# Redesigning a minibinder against a *Ptychodera flava* galactosyltransferase-like protein

The target was glycoprotein-N-acetylgalactosamine 3-beta-galactosyltransferase 1-like, from *Ptychodera flava*.

Target sequence: MLFLSSETNQNQTLIGLNVKITEGRHFIWGKVKAAYKYIYEHHINDTDWFMKADGDTYVIVENLRKVLEQESTTQLMLFCNRVRNPNNLNVTHADGSAGYVISKAASRKLVEIGLKNDSLCSPEEQGPDDIKLSQCLERLGVPHRDSRDEHGKQRFFHFSVEMYFNMSVSYYRDKIEYYPTVQVGWYNLLSKL

Starting minibinder: MSLIKLEAIDLGMAVLIPIQDEKGRKMLIILDTDDKEKAEKAIDKFVENYNKDPDSDPVLRLN

Folding the sequences together gives this model.
Amino acid sequence: MLFLSSETNQNQTLIGLNVKITEGRHFIWGKVKAAYKYIYEHHINDTDWFMKADGDTYVIVENLRKVLEQESTTQLMLFCNRVRNPNNLNVTHADGSAGYVISKAASRKLVEIGLKNDSLCSPEEQGPDDIKLSQCLERLGVPHRDSRDEHGKQRFFHFSVEMYFNMSVSYYRDKIEYYPTVQVGWYNLLSKL
Amino acid sequence: MSLIKLEAIDLGMAVLIPIQDEKGRKMLIILDTDDKEKAEKAIDKFVENYNKDPDSDPVLRLN
């Protein structure tokens, strides 16, 4: 149903059933905040990039590596599939089910500043982690970077590549994605063949 | 170009798995699962596919 939930995908296939069974294990905001604090305390100095993935995530990692090679980890960066909230199309955030990547600098600022300030990052423990993280990072000056490749193809997918380019998710492609796919999926599949 | 999977860190509510390339650059993958074995299998499969043919654009998928 709603893009911010994986429920529609979870109800349609065996893969969807598996995701539905694990849906109670989705990150909630409090758990995500704890994970980033742990990462800051133990791993921030020896890690360049931080990627979040969940049961629905479908990321083409080598394509992403090529882009990140040209970027500095000291820059504030969030790579994601930026989407409009289905309940308020004027609000945008990272699609957490598509996964996202943040830089070392963004992760530091999140913990050192954002998580210590309730007006920047929500003090609540419940709620959708992708929306709340996106709001917090935006308030910290970390914009949603356009993560499409040079041909306008997405790098982060909420759905399998086959589903993404099927008509079953055309509303997502046409209305929800903030940066639309310039070359639609059949072209992408053919170009790889 | 090659990737290696480093030792997973089980936080109970999530699993952290570092991957490292041949230049020593690290990406820490935060996986939304309490099933460490499932997470490790997913990353193992991804790394194996990547090392076999990185230009095939292998995909990371937990499920």

Every structure and binding effect described here was predicted by computation rather than measured.

## Step 1: K26R and D32S

The binder changes K26R and D32S left predicted binding about the same. Arginine kept lysine's salt bridge to target D46 and its backbone hydrogen bonds. Serine removed a negative charge near target D54 and hydrogen-bonded to target K52, but gave up contacts with H26, F27 and A53, so the effects may have cancelled. The starting design remained the baseline.

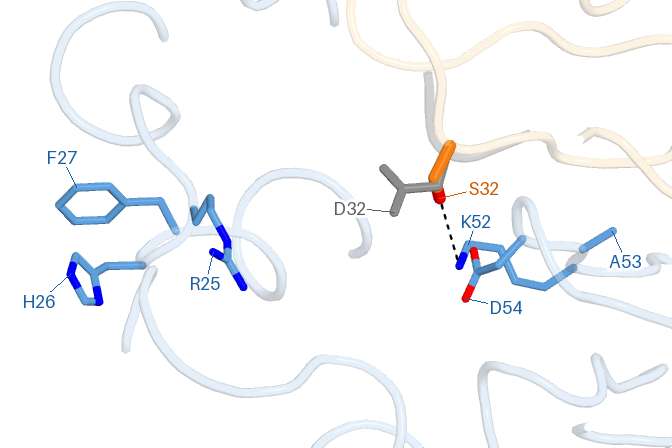
Binder D32S near target F27, K52 and D54, with the old side chain gray, the new one orange and target residues blue. Dashes in these pictures mark polar contacts in a single prediction; some don't hold up in repeat predictions, and the text doesn't count them.

## Step 2: L11Q and F46Q

With L11Q and F46Q, the design ranked lower and was set aside. Binder Q11 still lay against target Y38, but Q46 lost phenylalanine's contact with target V61, and the binder moved. Polar glutamine was probably a poor match for that hydrophobic spot, though either change could have contributed.

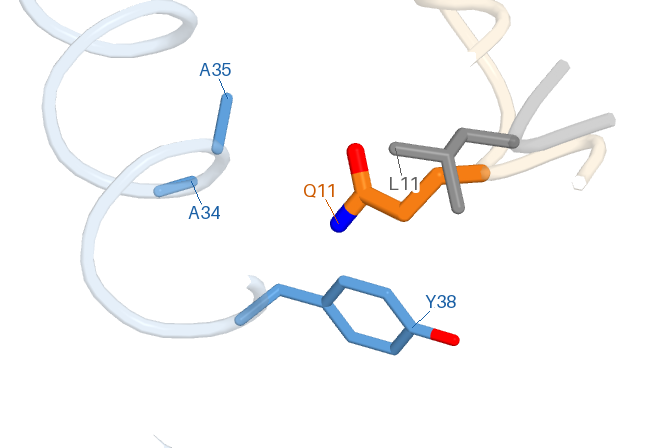
Binder L11Q beside target A34, A35 and Y38.

## Step 3: L16I and R61E

L16I and R61E brought a predicted loss, and neither was kept. Leucine had touched target Y38 and I39, whereas isoleucine, which branches nearer the backbone, reached only I39. Glutamate retained arginine's contact with target Y58 despite the reversed charge. The binder also shifted, and its D57 lost a salt bridge to target K192.

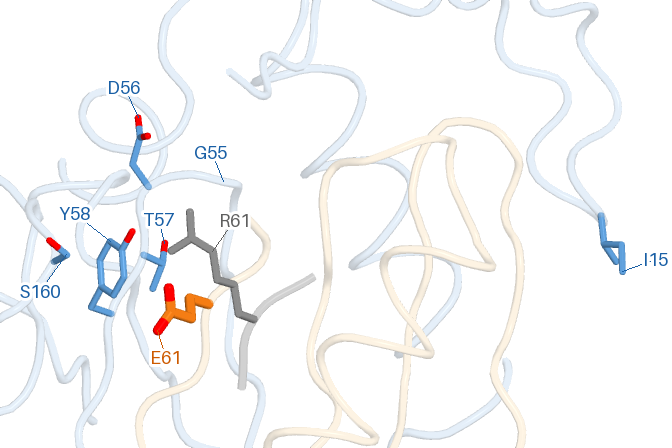
Binder R61E near target D56, T57 and Y58.

## Step 4: K26R and L28I

Pairing K26R with L28I was predicted to strengthen binding. Binder R26 preserved the salt bridge to target D46, and both new side chains met target T47. Binder I28 gave up target I39 while keeping H43, F50 and its backbone bonds to W49 and M51. A better fit around T47 may explain the result, but neither change was tested alone. Both entered the baseline.

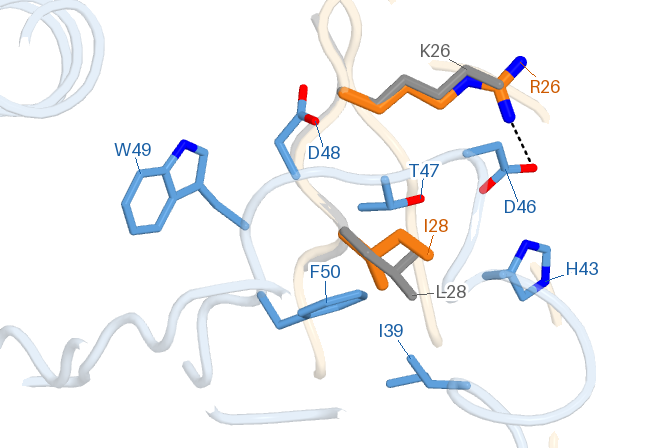
Binder L28I and K26R with target H43, D46, T47 and F50.

## Step 5: A14I and P58V

A14I and P58V produced a predicted gain and were carried forward. Alanine had only grazed target F27, while the larger isoleucine rested against target K31. Binder V58 formed a backbone hydrogen bond with target V61, plausibly because replacing proline frees a backbone NH. Elsewhere, binder D32 gained a salt bridge to target K52.

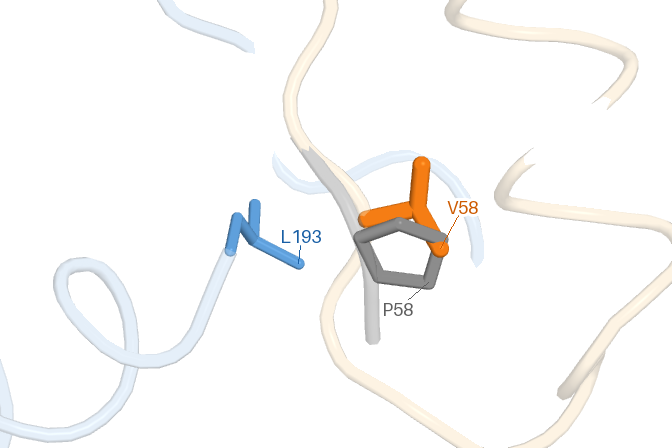
Binder P58V shown with target L193.

## Step 6: I9H and R26P

After I9H and R26P, predicted binding was far weaker, so the baseline stood. Histidine left isoleucine's place against target Y38 and H43 for target L4. Proline stayed beside target D46 and T47 but could not form arginine's salt bridge, and it generally suits strands poorly. In the repositioned binder, L11 also lost target Y38.

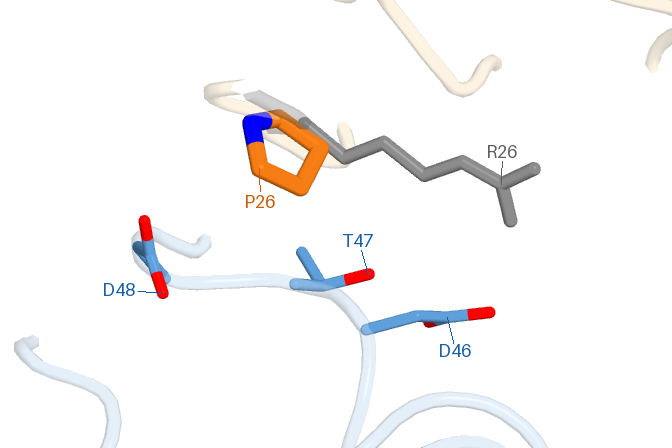
Binder R26P beside target D46, T47 and D48.

## Step 7: L11Y and I14F

L11Y and I14F made little difference to the ranking and were not adopted. Tyrosine kept leucine's contacts and added a hydrogen bond to the backbone of target A34. Phenylalanine spread beyond target K31 to I28, V32, A35 and K52. Binder L16 lost target I39, but the contacts do not clearly explain why the extra packing brought no benefit.

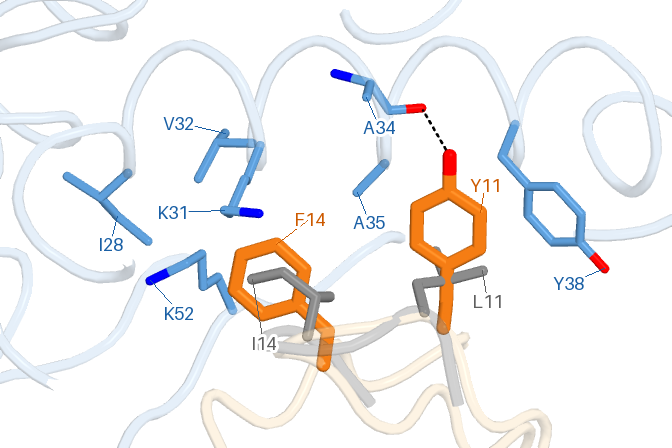
Binder I14F and L11Y among target K31, A34, A35 and Y38.

## Step 8: D57P and L60K

The design carrying D57P and L60K ranked about level with the baseline, which was retained. Proline lost aspartate's contact with target I60, and lysine lost leucine's backbone bond to target V59. As the binder resettled, its R25 and M27 reached target L68 and its F46 reached target L64, perhaps compensating.

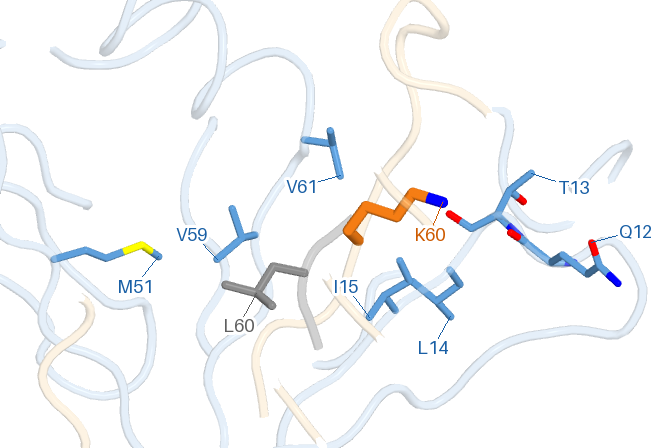
Binder L60K with target M51, V59 and V61.

## Step 9: E22Y and V58A

With E22Y and V58A, predicted binding was essentially unchanged, and neither was kept. Tyrosine forfeited glutamate's salt bridge to target R65 and found no lasting partner. Alanine maintained valine's backbone bond to target V61 and nestled against that residue, consistent with the bond needing no particular bulk in the side chain.

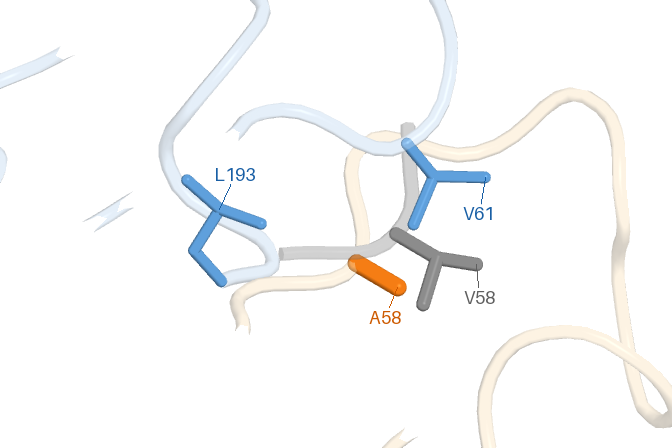
Binder V58A near target V61 and L193.

## Step 10: F46M and P54E

F46M with P54E ranked higher and became the baseline. Where phenylalanine had touched target V61, flexible methionine lay against V59 and L64. Binder position 54 made only glancing contact before and after.

The binder shifted, bringing its I19 onto target L64 and its R25 onto target L68. This packing may have outweighed the loss of a salt bridge to target E69 and the backbone bond to target V61, although the two changes cannot be credited separately.

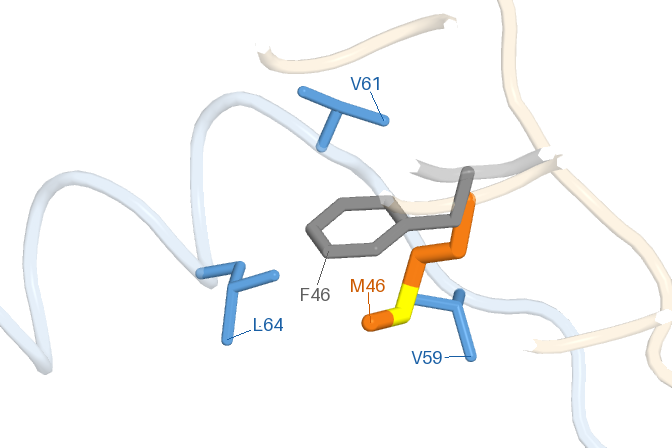
Binder F46M among target V59, V61 and L64.

## Step 11: I30Y and D34I

I30Y and D34I led to a large predicted loss and were discarded. Isoleucine at binder position 30 had sat against target Y36, I39 and K52; tyrosine lost I39 but hydrogen-bonded to target Y36 and Y100. Binder I34 reached target I21, where aspartate had lacked a stable partner. However, the binder moved, and its I19 and R25 came off target L64 and L68. Accommodating the ring may have disturbed the wider fit.

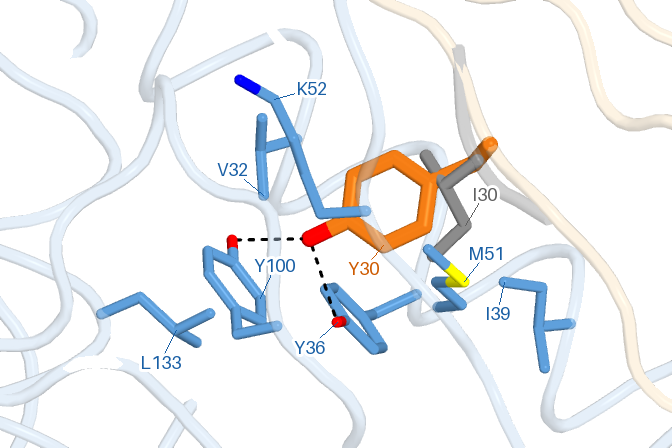
Binder I30Y among target Y36, I39, K52 and Y100.

## Step 12: R26W and I30M

Together, R26W and I30M were predicted to weaken binding greatly, leaving the baseline in place. Tryptophan preserved the backbone bonds but lost the salt bridge to target D46. Methionine exchanged target I39 for V32 and A35. The missing charge, the altered packing or both could be responsible.

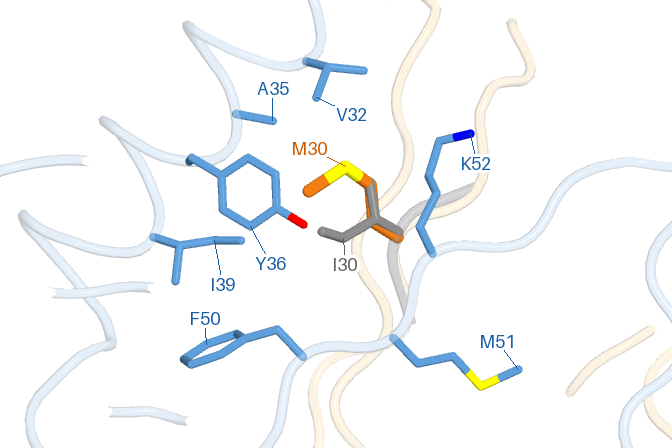
Binder I30M with target V32, A35, Y36 and I39.

## Step 13: R26L and L60H

R26L and L60H made predicted binding weaker and were dropped. Leucine touched target D46 and T47 as arginine had, but offered no charge to pair with the aspartate. Histidine lost binder L60's contact with target V59 and its backbone bond to T57. Neighbouring backbone bonds to target V59 and G55 also disappeared, suggesting that the binder's tail had loosened.

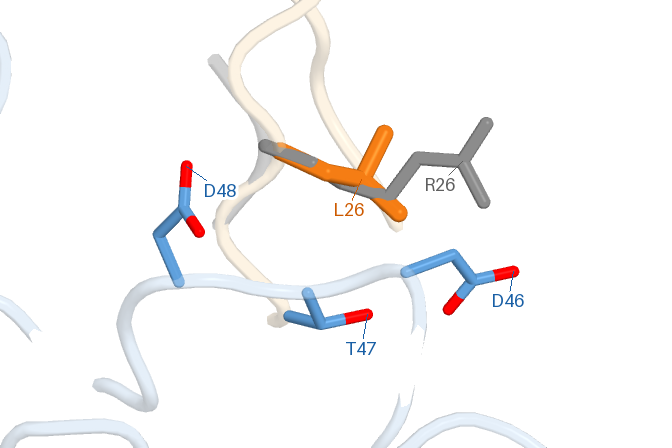
Binder R26L next to target D46, T47 and D48.

## Step 14: L11I and R26H

The L11I and R26H variant ranked far lower and was not kept. Isoleucine matched leucine's contacts with target A35 and Y38. Histidine, usually uncharged, replaced the salt bridge to target D46 with a hydrogen bond to its backbone. That makes position 26 the likelier cause, though the binder also shifted and shed contacts with target L64 and L68.

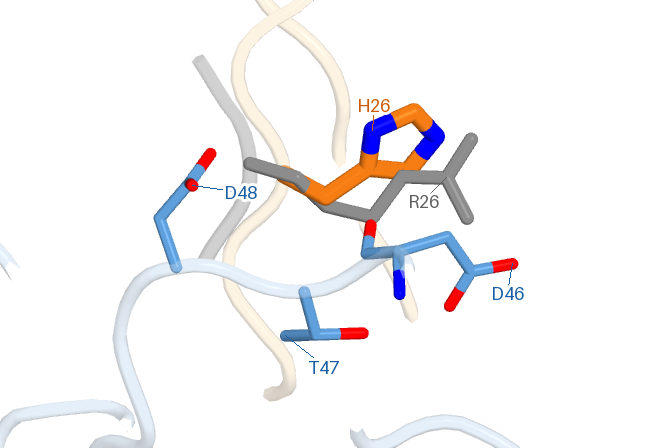
Binder R26H alongside target D46, T47 and D48.

## Step 15: R26E and S56Y

R26E and S56Y gave a large predicted loss, and the baseline held. Glutamate hydrogen-bonded to target T47 but lost the salt bridge, and its negative charge was probably unwelcome near target D46 and D48. Tyrosine, like the serine before it, only brushed the target. Binder I19 and R25 again lost target L64 and L68.

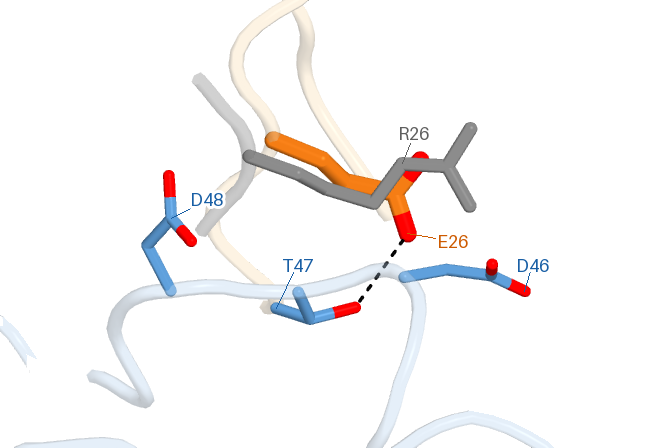
Binder R26E near target D46, T47 and D48.

## The resulting design

The best design came from step 10 and carried A14I, K26R, L28I, F46M, P54E and P58V. It ranked far higher than the start, and its interface was predicted with confidence.

Final minibinder: MSLIKLEAIDLGMIVLIPIQDEKGRRMIIILDTDDKEKAEKAIDKMVENYNKDEDSDVVLRLN

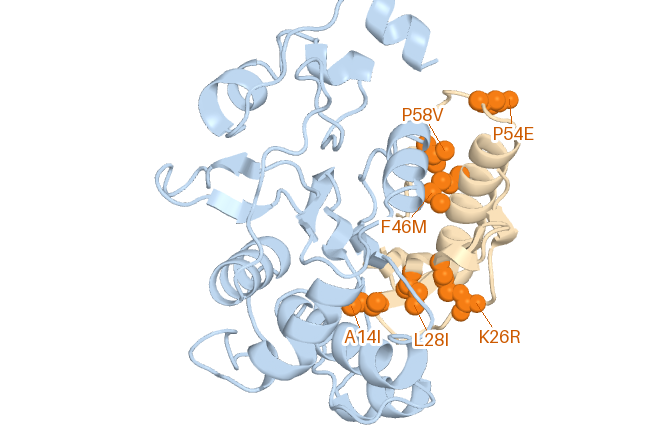
The final complex, with the target pale blue, the binder pale orange and side chains that differ from the start as orange spheres.

## What this target wants from a binder

The predictions favored a binder strand, positions 26 to 32, whose backbone pairs with the target from D48 to A53. At binder position 26, they favored a positive charge facing target D46. Lysine and arginine both made that salt bridge, and every design with another residue there ranked lower, although each carried a second change. Isoleucine suited binder positions 28 and 30, against target H43 and F50, and Y36 and I39, respectively.

Around that strand, the predictions favored hydrophobic side chains. Binder I9, L11, I14 and L16 covered the target's helical surface from K31 to H43, where aromatic rings at binder positions 11 and 14 added no clear benefit. Binder I19, M27, M46 and Y50 covered the patch around target L64 and L68. The binder's tail, with valine at 58 and leucine at 60, added backbone bonds along target G55 to V59.

With the caveat that changes came in pairs, the predictions argued against neutral or acidic residues at binder position 26, tyrosine or methionine at 30, histidine at 9 or 60, and glutamine at 46. They also cautioned against gaining local contacts at the expense of packing elsewhere.